Biochemist: The target is a STAS domain-containing protein from Streptomyces, and the site is a patch of helices and adjoining loops. The binder is an antibody Fv.

Target sequence: MDVSVEAGDSVASWCGGIRLEVYPLMGRPGVRAIGEIGLDTRTAWREALARLVRSSADRLHVDLSRVTFIDVAGVTDLAVAAQSLSGGRRIVVHRPPPQLARVLAVCWPELGGIEVTP

Starting design: VH: EVQLVQSGAEVKKPGSSVKVSCKASGGFSIDNMISWVRQAPGQGLEWMGAIVPFLDRTNYAQKFQGRVTITADESTSTAYMELSSLRSEDTAVYYCARVPLLTRVLEYWGQGTLVTVSS VL: NFMLTQPHSVSESPGKTVTISCTRSSGSSGDFSVQWYQQRPGSAPTTVIYESTERPSGVPDRFSGSIDSSSNSASLTISGLKTEDEADYYCQSLNLSTANIIFGGGTKLTVL

Predicted starting complex, target first:
């Protein structure tokens, strides 16, 4: 079981009022992101994904319910992270903004490593 | 600020092919898709397919699968639509349109290219 | 792919309000977001509503959009009709299952 760690393990990027904070989830392997995923927060997003994929769990949870926007580059980083997973492991994305499903449908229709849940 | 400028009108014989170009004067954006939509005289809009130039990813409407080829040249910021085995029913105005992936809005339409297929 | 059904034509007098419906075929599920395009004769279409309710810059606020996902229905409402609004109107959506862009059949608006 992966233990979620608070505060000291969070990844944040702040610049001019555009913010992204990423926290480990409690009780399961994954992260919760809060804010916007875009150019000004890309470093925080990429670092969070790099740490996430180092977990050996079969299902890696990404809670985007508090993310108001994700750009194409952000969805691409997520798709690449999913592609790096071995075997039947997957990233489970919870309650993403509508942009994510649109970009995945067009650009990665055959990607097997991502599951999107409402 | 973005303009899509299409190649000129064409008259074609049945059985031939046509290749229509669409130049994005402001360049392609990483988050854009170029969509091709046609409109036969007096008819509605019919989506043919699209390309995401930076990813070289194409999607085609089933009706045109096998007859349409959509390509893009990033160095010239130009997309192309080639339709083969032309029939009189392919007579239409062909539009290209920029589609921001994030919103999927057909934004910044080209001026249209009339393709007439007749003997 | 699902279908988007629009009335073939609508008409109304200047100054009045018209509503054009766009209904996604029954049995469809998933994200439903609609764009609306205006096409005047001889011209390329232009966007009047995107993301179901949003108006691009330069589009008068008398154009509005609404959506009721529970009924698979979207509407374009034009208030204070002007003769310049006489045009064909198309709704459009994305089918996430096929990555195909779907257009409605179009509605001819006549301003009498």
């Amino acid at each position: 079981m992966d233990v979620s760690v608070e505060a000291g393990d969070s990844v944040a990027s702040w610049c001019g009022g555009i913010r992204l904070e990423v926290y480990p989830l409690m009780g399961r392997p994954g992260v919760r992101a809060i804010g916007e995923i875009g150019l000004d927060t890309r470093t925080a997003w990429r670092e969070a994904l790099a740490r996430l994929v180092r977990s050996s769990a079969d299902r890696l949870h990404v809670d985007l319910s508090r993310v108001t926007f994700i750009d194409v580059a952000g969805v691409t980083d997520l798709a690449v992270a999913a592609q790096s997973l071995s075997g039947g492991r997957r990233i489970v994305v919870h309650r993403p903004p509508p942009q994510l499903a649109r970009v995945l449908a067009v650009c990665w229709p055959e990607l097997g490593g991502i599951e999107v849940t409402p | 600020e973005v303009q899509l400028v299409q190649s000129g009108a064409e008259v074609k014989k049945p059985g031939s092919s046509v290749k229509v170009s669409c130049k994005a004067s402001g360049g392609f954006s990483i988050d854009n898709m170029i969509s091709w939509v046609r409109q036969a005289p007096g008819q509605g809009l019919e989506w043919m397919g699209a390309i995401v130039p930076f990813l070289d990813r194409t999607n085609y409407a089933q009706k045109f699968q096998g007859r349409v080829t959509i390509t893009a040249d990033e160095s010239t910021s130009t997309a192309y639509m080639e339709l083969s085995s032309l029939r009189s029913e392919d007579t239409a105005v062909y539009y290209c349109a920029r589609v921001p992936l994030l919103t999927r809005v057909l934004e910044y339409w080209g001026q249209g290219t009339l393709v007439t297929v007749s003997s | 792919n699902f279908m988007l059904t629009q009335p073939h034509s609508v008409s109304e007098s200047p100054g009045k309000t018209v509503t054009i419906s766009c209904t996604r075929s029954s049995g469809s599920s998933g994200d439903f977001s609609v764009q609306w395009y205006q096409q005047r004769p001889g011209s390329a279409p232009t966007t009047v509503i995107y993301e179901s309710t949003e108006r691009p810059s330069g589009v008068p606020d008398r154009f509005s959009g609404s959506i009721d996902s529970s009924s698979n229905s979207a509407s374009l409402t034009i208030s204070g009709l002007k003769t310049e609004d006489e045009a064909d109107y198309y709704c459009q959506s994305l089918n996430l299952s096929t990555a195909n862009i779907i257009f409605g059949g179009g509605t001819k608006l006549t301003v009498l």

What does the site offer?

Structural biologist: The target presents hydrophobic F69, V72, V106, C107 and W108 alongside positively charged R102. I label antibody residues heavy-chain or light-chain, numbered sequentially along each chain. All the structures and binding effects come from computation rather than measurement. Each variant is compared with the baseline, the best design so far.

Biochemist: Heavy-chain D31 rests on target V72, and heavy-chain L102 against target F69, D71, V72 and Q99. Would you estimate that heavy-chain D31W + L102I strengthens, weakens or preserves binding?

Structural biologist: Weakens it greatly, by this estimate. No reliable bound arrangement emerges, and this pair alone cannot tell us which edit is responsible.

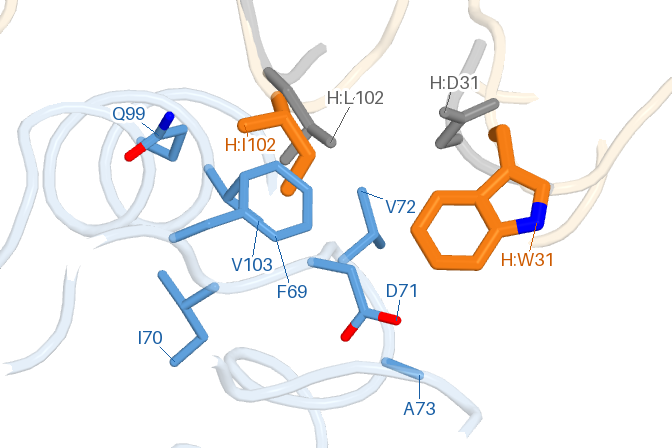
Heavy-chain D31W + L102I overlaid on the baseline pose near target F69, V72 and Q99, with old side chains gray, new ones orange and target residues blue. Each close-up shows one of several predicted models, with close polar atoms joined by dashes; the text follows the consensus of the predictions, so the two can differ.

Biochemist: Heavy-chain L101 contacts target V72 and V106. Which direction does affinity move with heavy-chain L101Y?

Structural biologist: Sharply downward, in the prediction. The antibody cannot be placed with confidence. Perhaps tyrosine's larger, polar-tipped ring fits poorly between those valines.

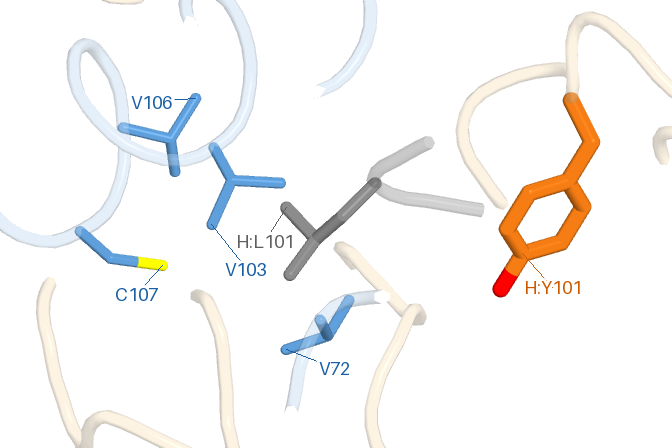
Heavy-chain L101Y overlaid on the baseline pose, with target V72, V103, V106 and C107.

Biochemist: Besides touching target F69, D71, V72 and Q99, heavy-chain L102 hydrogen-bonds through its backbone to target R102. How does heavy-chain L102I alone alter recognition?

Structural biologist: Predicted recognition worsens greatly, again without a dependable pose. This edit is therefore damaging even without heavy-chain D31W. Isoleucine matches leucine's size but branches nearer the backbone, suggesting that shape matters here.

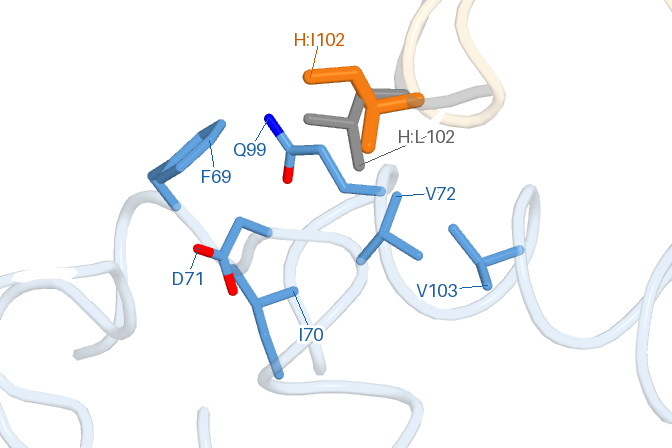
Heavy-chain L102I beside target F69, D71, V72 and Q99.

Biochemist: Heavy-chain L55 lies against target C107 and W108, and light-chain L96 against target A101 and R102. Does heavy-chain L55M + light-chain L96F strengthen, weaken or preserve binding?

Structural biologist: Weakens it severely, by this estimate, leaving the bound geometry uncertain. Either replacement might disturb a close leucine fit, but I cannot separate their effects.

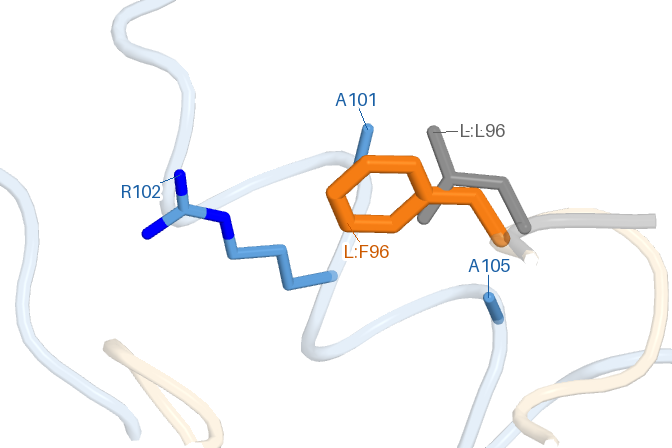
Light-chain L96F overlaid on the baseline pose, with target A101, R102 and A105.

Biochemist: Light-chain L94 touches target R102. Which way does affinity move with light-chain L94F?

Structural biologist: Strongly upward, as computed, and this becomes the baseline. The phenylalanine reaches target V106, probably covering more hydrophobic surface. The gain comes despite heavy-chain R104 now holding its positive charge near that of target R102.

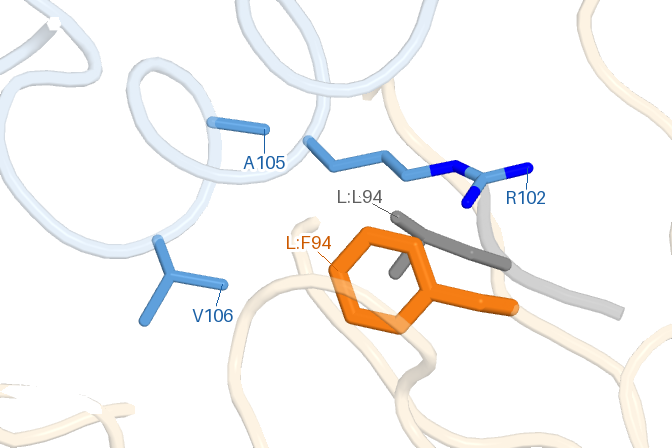
Light-chain L94F beside target R102, A105 and V106.

Biochemist: How does heavy-chain L101G, which removes the side chain lying against target V72 and V106, alter recognition?

Structural biologist: Modelled recognition becomes much worse. The pose shifts, the glycine only grazes target F69 and Q99, and heavy-chain L102 loses its packing against target F69, D71 and Q99. Heavy-chain D31 also approaches the like-charged target D71. Together with the tyrosine result, this suggests a medium-sized hydrophobic side chain is needed to seat the loop.

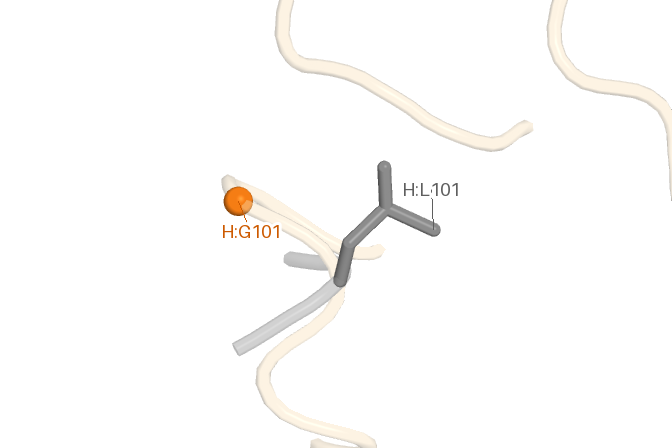
Heavy-chain L101G with the earlier binder overlaid on the new pose and no target residue near enough to draw.

Biochemist: Heavy-chain P53 has no consistent target contact, while light-chain D31 forms a salt bridge with target R102. What is your estimate for heavy-chain P53T + light-chain D31E: stronger, weaker or preserved binding?

Structural biologist: Stronger, by this estimate, and both edits join the baseline. The glutamate keeps the salt bridge, and the threonine makes no lasting contact. Heavy-chain I30 takes over from heavy-chain D31 against target V72, and heavy-chain R57 gains contact with target C107. A longer acidic side chain or a loop freed from proline could help, but neither edit is isolated.

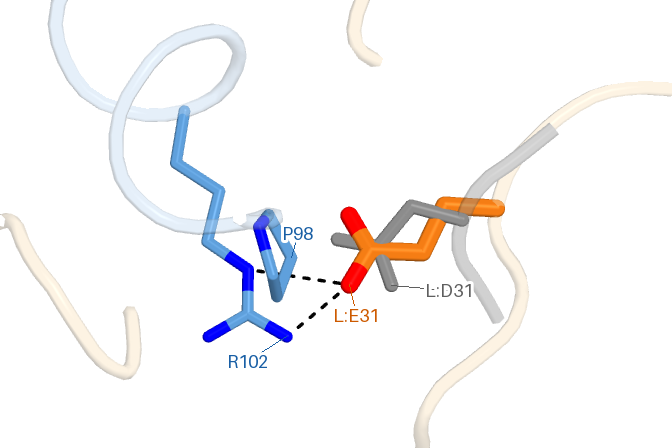
Light-chain D31E beside target P98 and R102.

Biochemist: Heavy-chain T103 only brushes target R102. Where does affinity go with heavy-chain T103I?

Structural biologist: Steeply downward, in the prediction. The isoleucine has no persistent target contact, so the contacts do not explain a loss this large. Threonine may help shape the loop.

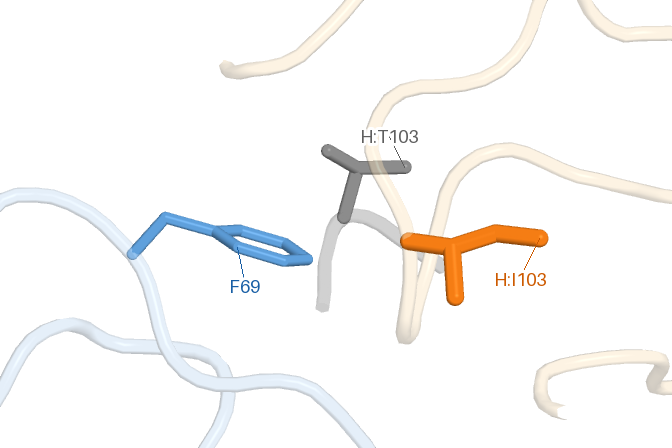
Heavy-chain T103I near target F69, with the earlier binder overlaid on the new pose.

Biochemist: Back to the leucine nestled among target F69, D71, V72 and Q99: how does heavy-chain L102Y alter recognition?

Structural biologist: Predicted recognition worsens greatly. Tyrosine keeps the backbone hydrogen bond to target R102 but packs only against target Q99. Heavy-chain R57 loses its hydrogen bond to target V106, and light-chain L96 and A99 lose target A101 and V106, respectively. The ring seems too bulky to sit as leucine does, unsettling both chains.

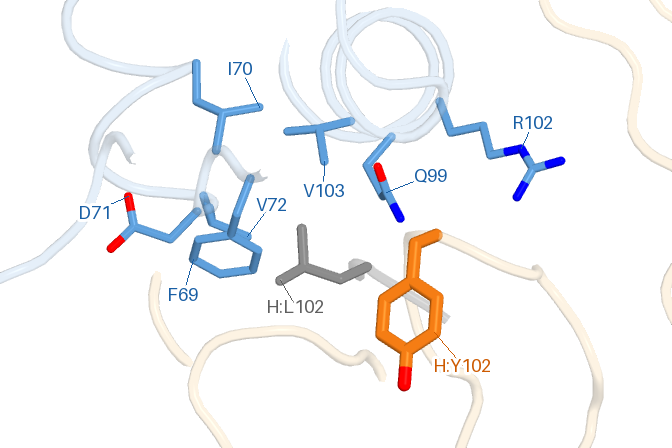
Heavy-chain L102Y beside target F69, V72, Q99 and R102.

Biochemist: In this baseline, heavy-chain F54 skims target T76 and W108, and light-chain S33 just reaches target R102. Does heavy-chain F54H + light-chain S33Y strengthen, weaken or preserve binding?

Structural biologist: Weakens it, by this estimate. The histidine makes no stable contact, while the tyrosine rests on target R102 and heavy-chain R104 gains contacts with target R102 and V106. However, heavy-chain I30 leaves target V72, heavy-chain L55 leaves target W108, and heavy-chain R57 loses its hydrogen bond. Those losses may outweigh the gains, though I cannot assign them to either edit.

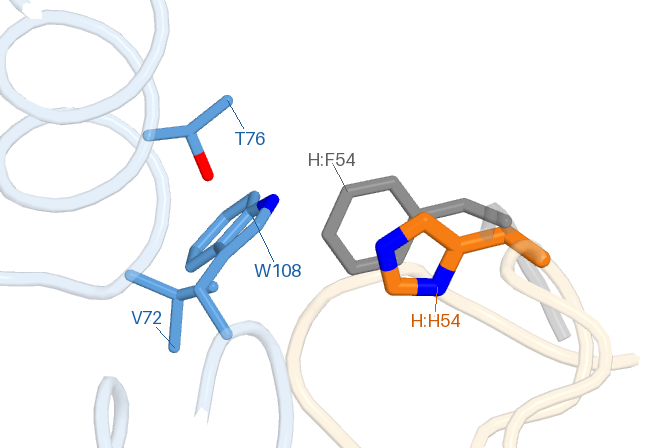
Heavy-chain F54H beside target V72, T76 and W108.

Biochemist: Which direction does affinity move with heavy-chain F54R alone, replacing that same ring at the edge of target T76 and W108?

Structural biologist: Downward, as modelled. The arginine finds no steady partner on the target. Heavy-chain D31 regains target V72, but heavy-chain L55 again loses target W108. Both variants lacking the phenylalanine share that loss, so the ring may position its neighbour.

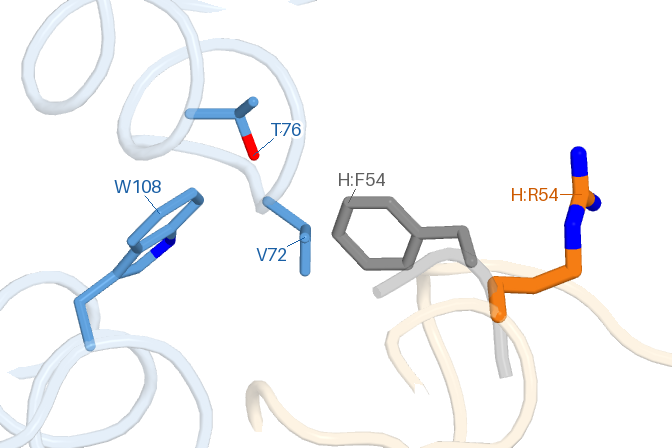
Heavy-chain F54R beside target V72, T76 and W108.

Biochemist: Heavy-chain R57 hydrogen-bonds to the backbone of target V106 and lies along target C107 and P109. How does heavy-chain R57L alter recognition?

Structural biologist: Computed recognition is far worse, with no trustworthy pose. Leucine's side chain is shorter and cannot donate a hydrogen bond, so the edit probably removes an anchor.

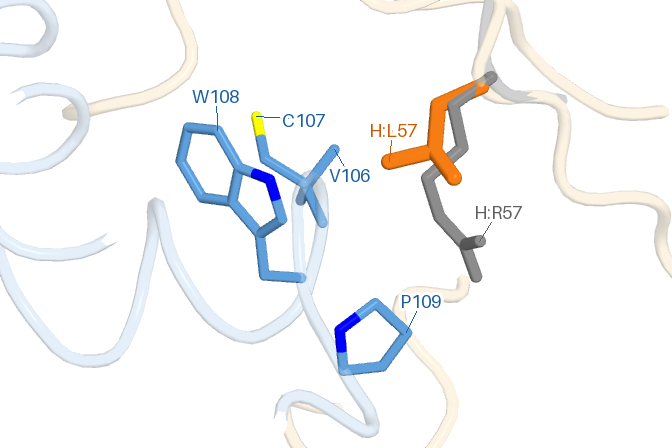
Heavy-chain R57L overlaid on the baseline pose, with target V106, C107, W108 and P109.

Biochemist: Heavy-chain L102P replaces the leucine that meets target F69, D71, V72, Q99 and R102. Do you expect stronger, weaker or preserved binding?

Structural biologist: Much weaker, by this estimate. The antibody adopts a different pose, with the proline against target W108 and its backbone hydrogen-bonded to target Q83. Proline lacks leucine's reach and restricts the backbone, which likely spoils the original fit.

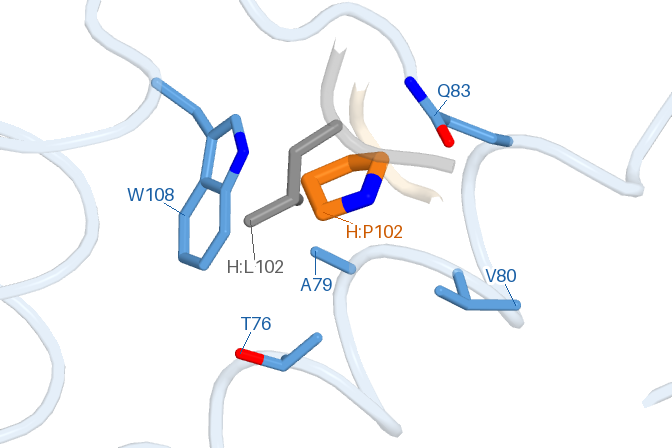
Heavy-chain L102P near target T76, Q83 and W108, with the earlier binder overlaid on the new pose.

Biochemist: Heavy-chain R104 sits against target R102, with their positive charges close. Which way does affinity move with heavy-chain R104Q?

Structural biologist: Upward, in the prediction, making this the baseline. Glutamine still touches target R102. Heavy-chain L101 gains contact with target C107, light-chain E31 meets target P98, and light-chain E51 hydrogen-bonds to target Q99. A neutral side chain plausibly relieves repulsion while keeping the packing.

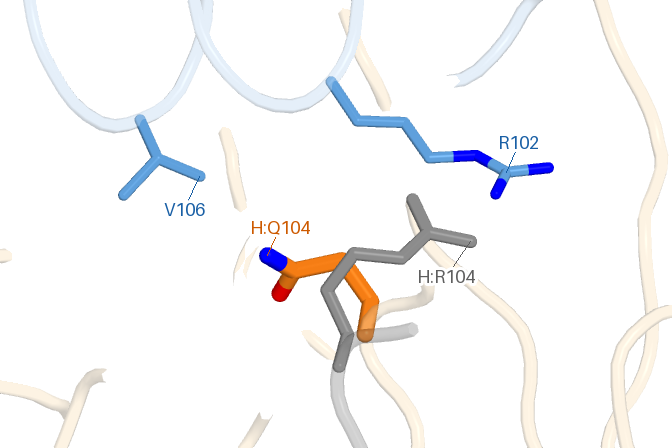
Heavy-chain R104Q beside target R102 and V106.

Biochemist: Heavy-chain L102 still contacts target F69, D71, V72 and Q99. How does heavy-chain L102M alter recognition?

Structural biologist: Predicted recognition worsens. Methionine keeps the backbone hydrogen bond and most of the packing, but misses target V72. Heavy-chain Q104 slips off target R102, and the light-chain contacts with target P98 and Q99 disappear. A flexible, unbranched side chain seems to imitate leucine only partly.

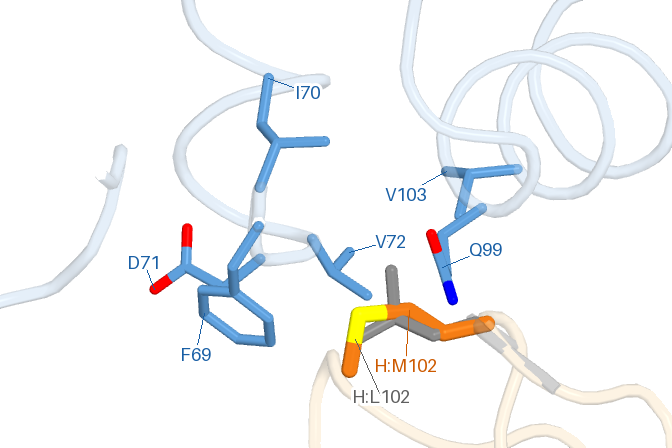
Heavy-chain L102M beside target F69, D71, V72 and Q99.

Biochemist: Heavy-chain D31 now has just a glancing contact with target V72. Does heavy-chain D31N strengthen, weaken or preserve binding?

Structural biologist: Roughly preserves it, by this estimate, so the baseline keeps aspartate. Asparagine touches target V72 just as lightly, although heavy-chain I30 loses contact with target A73. The charge at this peripheral position appears to matter little.

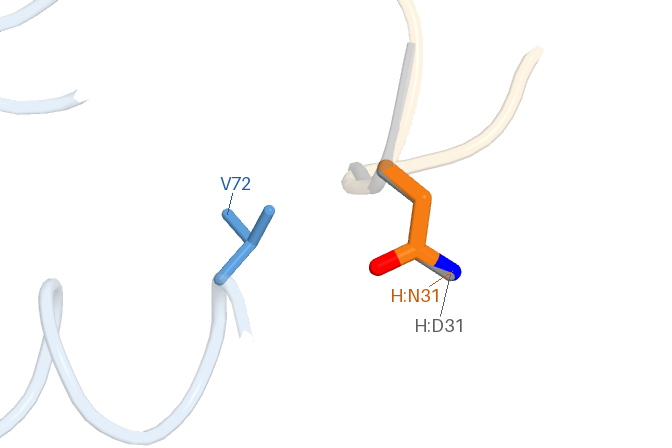
Heavy-chain D31N beside target V72.

Biochemist: Light-chain F94 now spans target R102, A105 and V106. Which direction does affinity move with light-chain F94E?

Structural biologist: Far downward, as computed. The glutamate forms a salt bridge with target R102 but gives up target A105 and V106. Light-chain E31 loses its own bridge and its contact with target P98, and light-chain E51 loses its bond to target Q99. Despite some new packing elsewhere, the edit apparently just trades salt bridges while sacrificing hydrophobic cover.

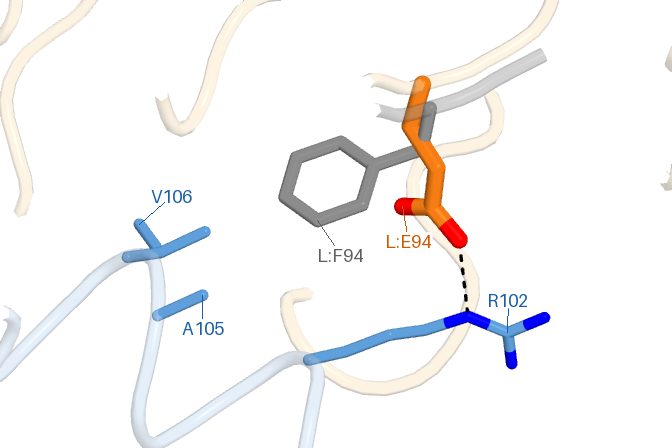
Light-chain F94E beside target R102, A105 and V106.

Biochemist: Which design comes out best overall?

Structural biologist: The one carrying heavy-chain P53T + R104Q and light-chain D31E + L94F. It is predicted to bind far better than the start, and its interface is modelled with confidence.

Final design: VH: EVQLVQSGAEVKKPGSSVKVSCKASGGFSIDNMISWVRQAPGQGLEWMGAIVTFLDRTNYAQKFQGRVTITADESTSTAYMELSSLRSEDTAVYYCARVPLLTQVLEYWGQGTLVTVSS VL: NFMLTQPHSVSESPGKTVTISCTRSSGSSGEFSVQWYQQRPGSAPTTVIYESTERPSGVPDRFSGSIDSSSNSASLTISGLKTEDEADYYCQSFNLSTANIIFGGGTKLTVL

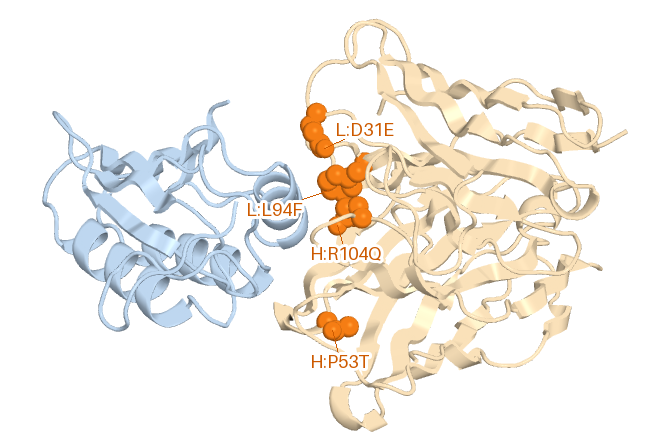
The whole final complex, with the target pale blue, the binder pale orange and side chains that differ from the start as orange spheres.

Biochemist: What does this target want from a binder?

Structural biologist: The predictions favor closely fitted hydrophobic side chains. Heavy-chain L101 covers target V72, V106 and C107, heavy-chain L102 fits among target F69, D71, V72 and Q99, and aromatic light-chain F94 reaches target A105 and V106. Beside them, heavy-chain R57 supplies a long hydrogen-bond donor for the backbone of target V106. Heavy-chain L55 and light-chain L96 add packing, though their separate importance is unresolved.

Around target R102, they favor acidic partners at light-chain E31 and E51, and neutral heavy-chain Q104 over another positive charge.

They argue against reshaping either central leucine, trading the light-chain F94 ring for a salt bridge, or assuming that residues with little contact are free to change. Heavy-chain D31 tolerates asparagine, but heavy-chain F54 and T103 are favored over the replacements tried, possibly because they support the loops that carry the interface.